A minibinder for a RimI-like acetylase

How do you cover a protein surface where oily side chains sit among acidic ones, many of them on loops? Burying hydrocarbon is generally favorable, but taking water away from a carboxylate has a price. That is the problem posed by our target, a ribosomal protein S18 acetylase RimI-like enzyme from Paenibacillaceae.

Here is the target: MIIPLSLEDTGVVEQIWSLQHTAYRLEALAVGLTEYPPLPETFDSIRNSDELFYGQLSDDGELIGAIATVTEPVNGELEITRLMVHSDHLRQGIGTALVQYVLDSHAHITKFVVTAGISNTPAVALYKRHGFVPCEVVSYVAGTQLTLFRLNR

And here is the starting binder, 67 residues long: MKKKLKRVRVRYHFIVQPKKNPDLVILLRSFSQVIEVPEDTPLEPEVEEREFGGYKVTLISVKKELN

Here is the predicted structure of the unmutated complex.
């Protein structure tokens, strides 16, 4: 069900792009945006990513969820950099399965990190259910705060 | 001889906040890519802010040099 995705496959890159933009559009509509800024992501920026992608496919071979990771070489931490679930498949446990897959497939990793906005209640709840805890608030500019969540096992 | 370019991983945080309630992050997207930049490029975080309707849109770029 959940498999590693190859960025060398143009069709895979296109499906990742589509999934990300579809999920973003519907999240924007759900929070009341009638207009939403375009994501600064292209096929080339995905293709040139150093992220490792894992995806859940439907029975028809459509990408319905994806998670992306990088491992920090100095400290061996794994960062979850993206988590995307197709809007037609929400509330089906896909996000939970993707996070669990990353945790289960990286037995050698003891430190995991993800950044989430504190008001993104579904994402925060999802990470907390997996044992991630808030540990740091990072502000790169006044008025913009991101919460770093960590899991140590 | 000094090299002209270096490889860096850039982690982007794309953030949308209502102008009327700037403490509220209503959308966050993070992603990463590897780019080549001049050898003398500073690695401190960069912040780009723009307005989009009733919202503040922030793109934060955090760079780390690859060995």
């Amino acid at each position: 069900m959940i498999i590693p995705l190859s960025l060398e496959d143009t069709g895979v890159v296109e499906q990742i792009w589509s999934l990300q933009h579809t999920a973003y559009r519907l999240e924007a509509l759900a929070v009341g945006l009638t207009e939403y800024p375009p994501l600064p992501e292209t096929f080339d920026s995905i293709r040139n990513s150093d992220e490792l992608f894992y995806g859940q496919l439907s029975d028809d071979g459509e990408l319905i969820g994806a998670i992306a990771t990088v491992t920090e070489p100095v400290n061996g931490e794994l960062e979850i950099t993206r988590l995307m679930v197709h809007s037609d498949h929400l509330r089906q446990g896909i996000g939970t399965a993707l996070v669990q897959y990353v945790l289960d497939s990286h037995a050698h990793i003891t430190k995991f990190v993800v950044t989430a906005g504190i008001s993104n209640t579904p994402a925060v709840a999802l990470y907390k259910r997996h044992g991630f805890v808030p540990c740091e608030v990072v502000s790169y500019v006044a008025g913009t705060q991101l919460t770093l969540f960590r899991l140590n096992r | 001889m000094k090299k002209k370019l270096k490889r860096v991983r850039v982690r982007y945080h794309f953030i949308v906040q209502p102008k009327k309630n700037p403490d509220l992050v209503i959308l966050l997207r993070s992603f990463s890519q590897v780019i080549e930049v001049p050898e003398d490029t500073p690695l401190e975080p960069e912040v780009e802010e723009r307005e989009f309707g009733g919202y503040k849109v922030t793109l934060i770029s955090v760079k780390k040099e690859l060995n």

All the structures and outcomes we discuss are computed, with none measured. Every change is made in the binder, on the best design so far, which we call the current lead.

Trial 1. We begin on strand 3 with Phe52Arg. The phenylalanine lies against the target's Glu35, Tyr36 and Pro37. The change presumably leaves binding on par with the current lead, so we keep the starting design. Arginine still reaches Tyr36 and Pro37, its long aliphatic stem perhaps standing in for the ring.

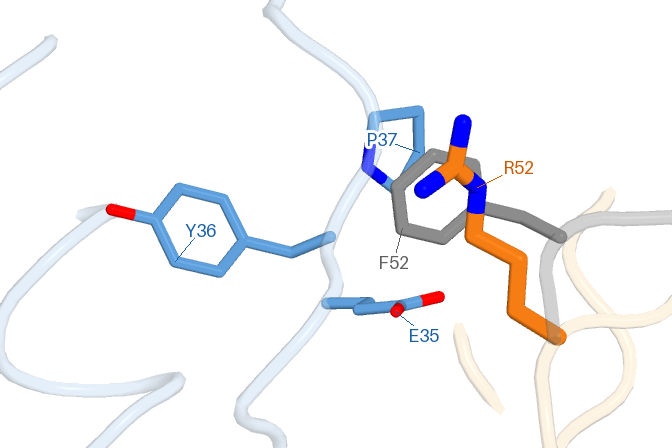
Phe52Arg, with the old side chain gray, the new one orange, and target Glu35, Tyr36 and Pro37 blue. Dashes in these pictures mark polar contacts in a single prediction; the text counts only contacts that most of the models share.

Trial 2. Next come Arg9Glu, Leu28Phe and Phe31His. Arg9 pairs with target Asp50; Leu28 touches target Thr115, Ala116 and Leu146; Phe31 covers target Pro40, Glu41 and Arg82. Predicted binding trails the current lead's. The variant cannot be placed reliably, so charge repulsion, crowding and lost hydrophobic contact all remain guesses.

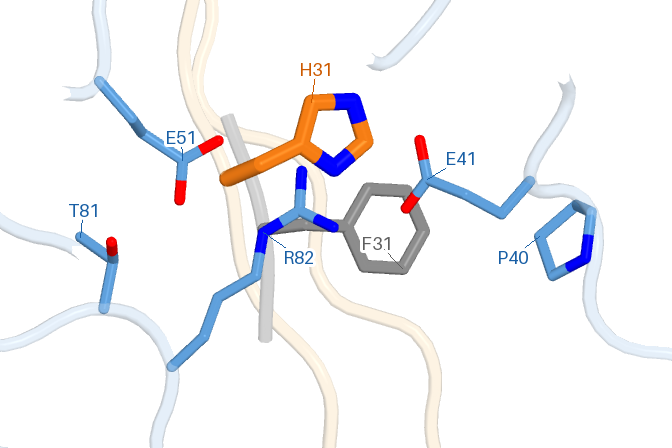
Phe31His near target Pro40, Glu41 and Arg82.

Trial 3. On strand 2, Arg29Tyr replaces a residue that touches target Tyr24 and Leu39 and forms a salt bridge with Glu27. This is expected to leave affinity intact, and the lead stays. Tyrosine hydrogen-bonds to Glu27 and the target backbone at Ala23 and Tyr24, plausibly making up for the bridge.

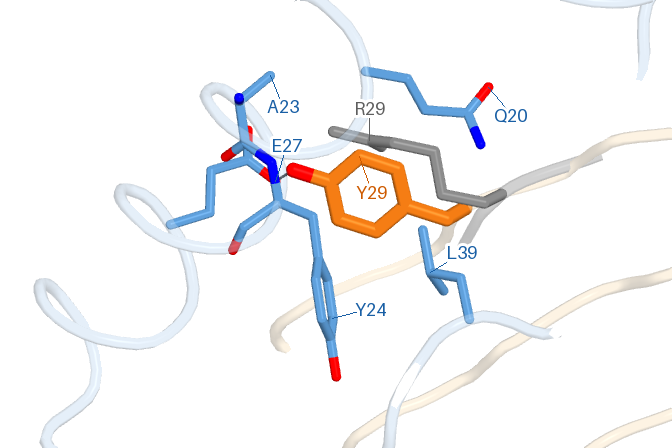
Arg29Tyr with target Ala23, Tyr24, Glu27 and Leu39.

Trial 4. Lys64Arg alters the strand 4 residue that pairs with target Glu72. Predicted affinity is preserved, and we keep lysine. Arginine only grazes Glu72, which suggests this salt bridge contributes little.

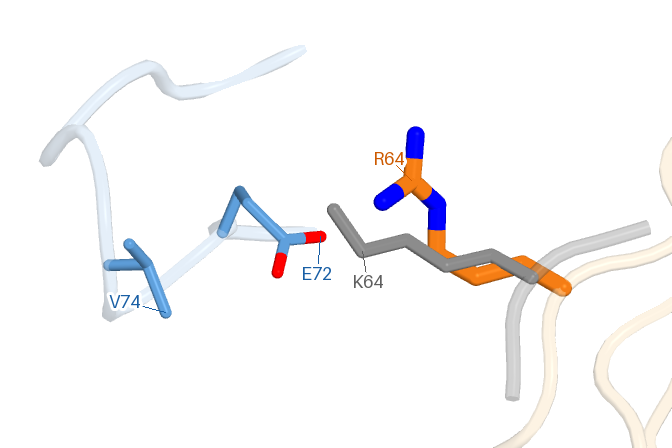
Lys64Arg beside target Glu72 and Val74.

Trial 5. Staying on strand 4, take Tyr55Thr and Thr58Gly. Tyr55 rests on target Leu33, while Thr58 scarcely reaches target Thr144. The variant presumably binds as well as the current lead, which stays. Thr55 still meets Leu33 and Gly58 has no lasting contact, so neither original side chain seems essential.

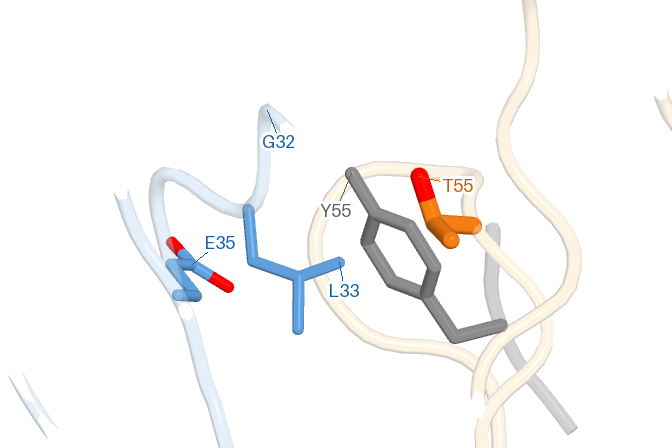
Tyr55Thr near target Gly32, Leu33 and Glu35.

Trial 6. Phe14Tyr adds a hydroxyl to a strand 1 ring nestled among target Tyr24, Pro37, Leu39 and Pro40. Modelled binding resembles the current lead's, and phenylalanine remains. Tyrosine gains a hydrogen bond to the backbone of target Pro38 but loses Tyr24, apparently an even trade.

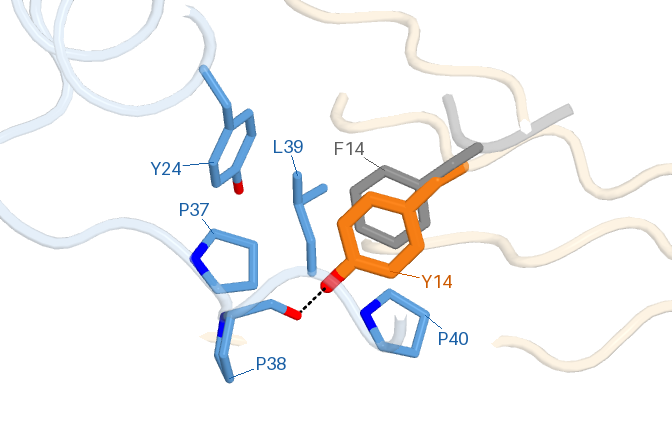
Phe14Tyr among target Tyr24, Pro37, Pro38, Leu39 and Pro40.

Trial 7. Now consider Leu27Lys and Leu28Asp on strand 2. Leu27 meets the target helix at Tyr24, Glu27 and Ala28, and Leu28 meets target Thr115, Ala116 and Leu146. The pair is expected to lower affinity. No dependable arrangement of the complex emerges. Burying charges where leucines sat is probably costly, though we cannot apportion the blame.

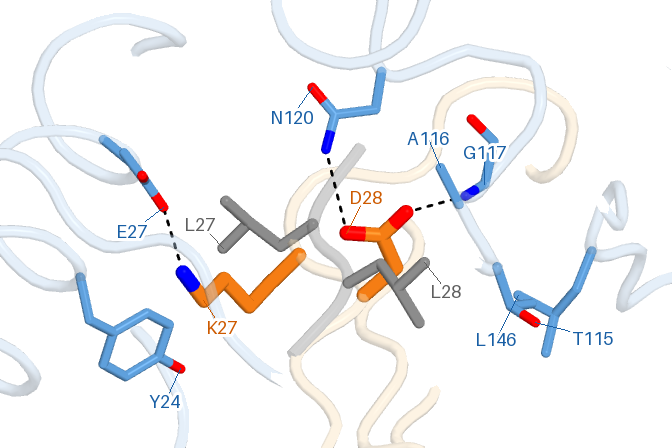
Leu27Lys and Leu28Asp with target Tyr24, Glu27, Thr115, Ala116 and Leu146.

Trial 8. Arg9Asn, on strand 1, removes the charge that pairs with target Asp50. Computed affinity holds, and the lead is unchanged. Asparagine hydrogen-bonds to Asp50, so a neutral polar partner seems sufficient.

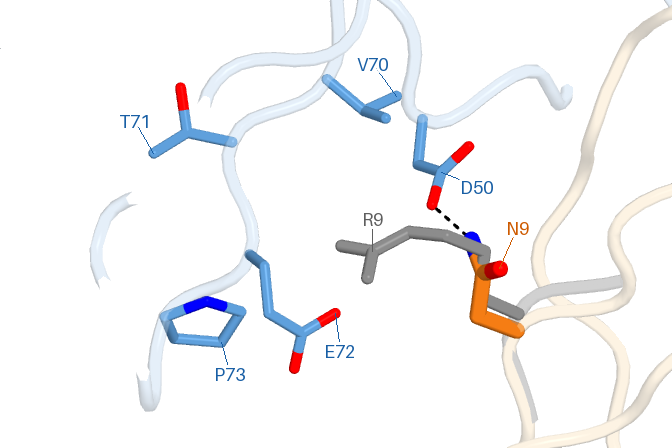
Arg9Asn near target Asp50, Val70 and Glu72.

Trial 9. Arg9Tyr replaces that same partner of Asp50, while Thr58Gln lengthens a residue that just brushes target Thr144. Binding is presumably level with the current lead, so neither is kept. Tyr9 touches target Glu72 and Pro73 and hydrogen-bonds to Glu79; Gln58 touches target Val141 and hydrogen-bonds to Thr144. Binder Phe14 and Leu27 lose contacts with the target helix, possibly cancelling the gains.

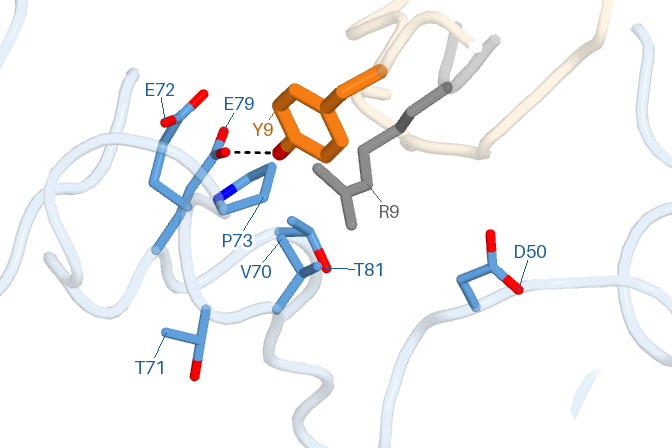
Arg9Tyr with target Asp50, Glu72, Pro73 and Glu79.

Trial 10. Leu24Tyr changes a loop residue that skims target Ser119. Predicted binding is much like the current lead's, and leucine stays. Tyrosine also only skims Ser119, so the ring seems to find little to hold.

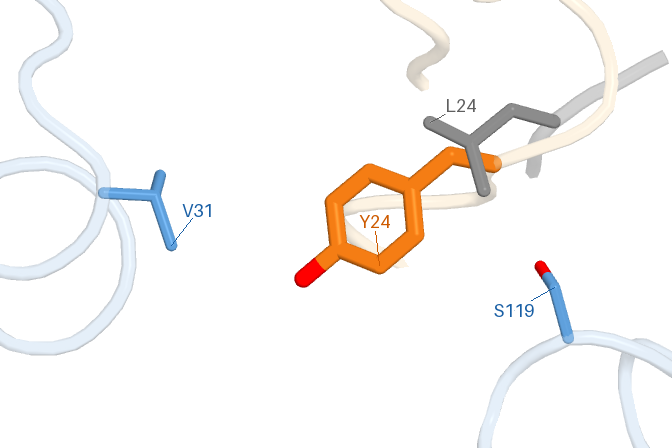
Leu24Tyr near target Val31 and Ser119.

Trial 11. Arg11Gly deletes a strand 1 side chain that forms a salt bridge with target Glu79. Affinity is expected to remain intact, and the lead stands. Glycine makes no stable contact, so this bridge looks dispensable too, perhaps because water competes well for both charges.

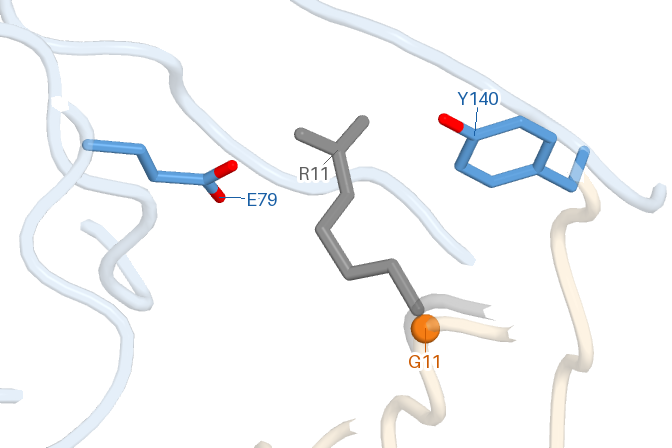
Arg11Gly with target Glu79 and Tyr140.

Trial 12. Here we have Ile26Val, Val57Ile and Val62Ile. Ile26 touches target Val31 and Leu33; on strand 4, Val57 touches target Pro37 and Val62 target Tyr140. Predicted affinity climbs, and this becomes the current lead. Val26 retains only Val31, while both isoleucines keep their predecessors' partners. A finer hydrophobic fit is plausible, but the contacts do not explain the gain or single out a change.

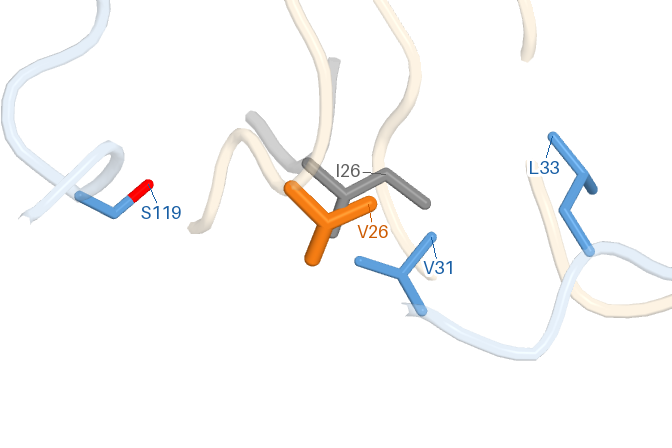
Ile26Val near target Val31, Leu33 and Ser119.

Trial 13. Next we combine Arg9His, Val26Tyr and Val34Met. Arg9 now contacts target Asp50 and Val70, and Val26 target Val31. Val34 leans on Asp50 and shares a backbone hydrogen bond with target Asn48. The result is presumably a weaker binder than the current lead. His9 hydrogen-bonds to Asp50 and Tyr26 adds target Leu33, but Met34 loses the backbone bond and binder Gln33 leaves target Ser45. The added bulk may unseat strand 2.

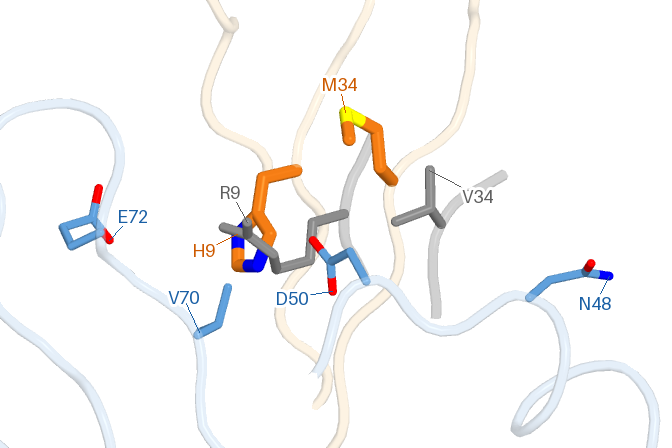
Arg9His and Val34Met with target Asn48, Asp50, Val70 and Glu72.

Trial 14. Take Arg29Ala with Tyr55His. Arg29 bridges to target Glu27 and touches Tyr24 and Leu39; Tyr55 touches target Leu33 and hydrogen-bonds to the Val31 backbone. Modelled binding surpasses the current lead's, and both changes go forward. Ala29 hardly reaches the target, and His55 keeps Leu33. Meanwhile binder Leu27 moves from the target helix to Ala116 and Leu146, and binder Leu28 picks up Tyr24. Removing arginine may let strand 2 settle differently, though histidine could also contribute.

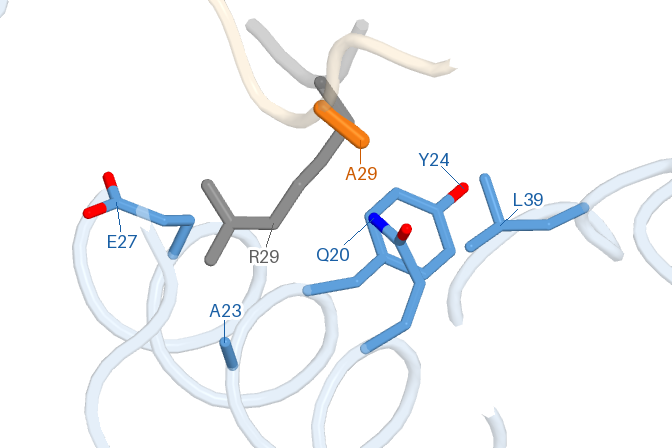
Arg29Ala near target Gln20, Tyr24, Glu27 and Leu39.

Trial 15. Val16Ala and Phe52Val both shorten side chains. Val16, on strand 1, grazes target Val31, and Phe52 spans target Glu35, Tyr36 and Pro37. Together they are expected to raise affinity, giving us a new lead. Ala16 still grazes Val31, and Val52 keeps only Glu35. However, binder Gln17 gains a hydrogen bond to target Thr144, and binder Pro18 meets Val31, suggesting that this end of strand 1 sits closer.

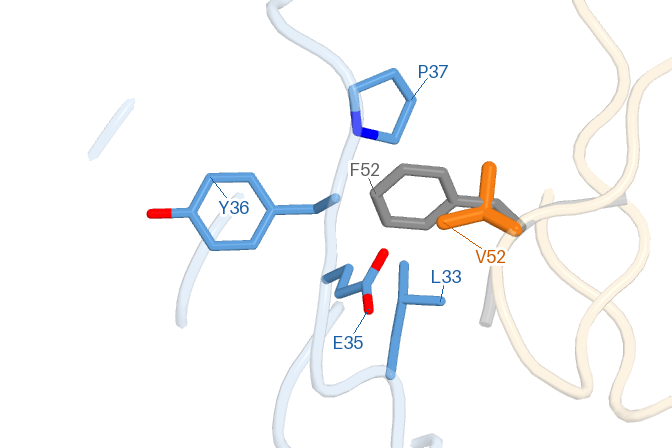
Phe52Val beside target Glu35, Tyr36 and Pro37.

Trial 16. Now come Ile15Met, Ala29Glu and Ile57Pro. In this lead, Ile15 touches target Thr144 and Leu146, Ala29 target Leu39, and Ile57 target Leu33 and Pro37. Predicted affinity falls steeply. Met15 keeps its partners and Glu29 adds target Gln20, but Pro57 loses nearly all contact, and binder Gln17 loses its hydrogen bonds to target Gly143 and Thr144. Proline, lacking a backbone NH, may distort the sheet, and glutamate may be unwelcome near target Glu27.

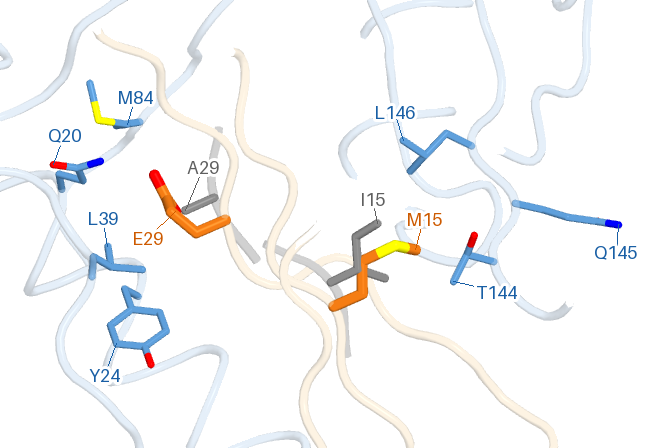
Ala29Glu and Ile15Met with target Gln20, Leu39, Thr144 and Leu146.

Trial 17. Val52Phe puts the ring back where valine touches only target Glu35. This presumably makes the binder superior to the current lead, and we carry it forward. Phenylalanine again spans target Glu35, Tyr36 and Pro37, so reach probably matters, which also fits arginine's showing. Only Val16Ala now separates this design from that of trial 14, so the gain in trial 15 appears to belong to alanine.

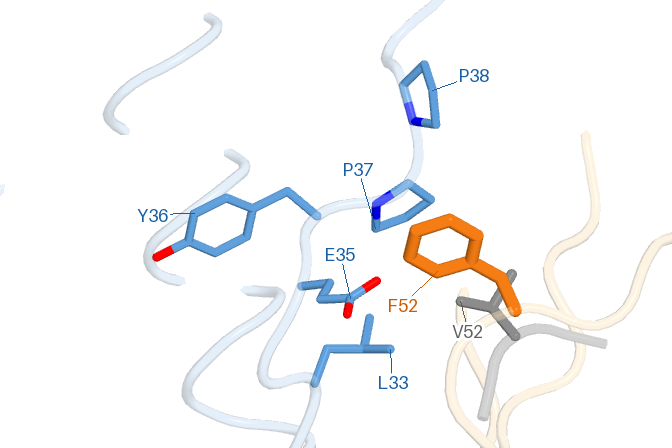
Val52Phe beside target Glu35, Tyr36 and Pro37.

Trial 18. Val25Thr and Val26Thr each swap a methyl for a hydroxyl where a loop enters strand 2. Val25 lightly brushes the target loops around Ser119 and Gly143, and Val26 rests on target Val31. Computed binding falls behind the current lead's. Thr25 makes a backbone hydrogen bond to Ser119 and Thr26 keeps Val31, but binder Ile15, Gln17 and Pro18 each lose an interaction. Added polarity may unsettle this corner.

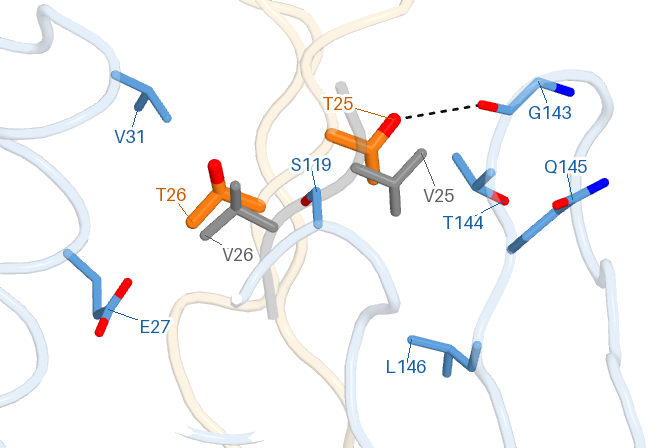
Val25Thr and Val26Thr with target Val31, Ser119, Gly143 and Thr144.

The best design overall is therefore that of trial 17, predicted to bind far better than the start, with a confidently modelled interface. It carries Val16Ala, Ile26Val, Arg29Ala, Tyr55His, Val57Ile and Val62Ile.

Here is its sequence: MKKKLKRVRVRYHFIAQPKKNPDLVVLLASFSQVIEVPEDTPLEPEVEEREFGGHKITLISIKKELN

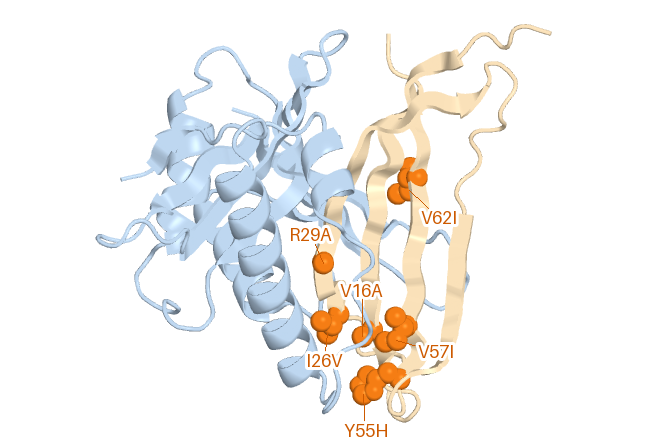
The final complex, with the target pale blue, the binder pale orange, and side chains that differ from the start as orange spheres.

So what does this target want? The predictions favor a hydrophobic center, with binder Leu27 against target Ala116 and Leu146, and binder Leu28 against the helix bearing Tyr24. They favor rings at binder positions 14, 31 and 52 along the target loop from Glu35 to Glu41, although arginine can serve at 52. Aliphatic side chains suit binder positions 26, 57 and 62, facing target Val31, Pro37 and Tyr140. Alanine is favored at 16 and, in company with His55, at 29. Hydrogen bonds from binder Gln17 and the Val34 backbone look worth preserving, whereas the salt bridges from positions 9, 11 and 64 seem individually dispensable.

The predictions disfavor shortening position 52 to valine. More tentatively, since these changes come in groups, they advise against charges at 27 and 28, acids at 9 and 29, extra bulk or polarity around 26, and proline in strand 4.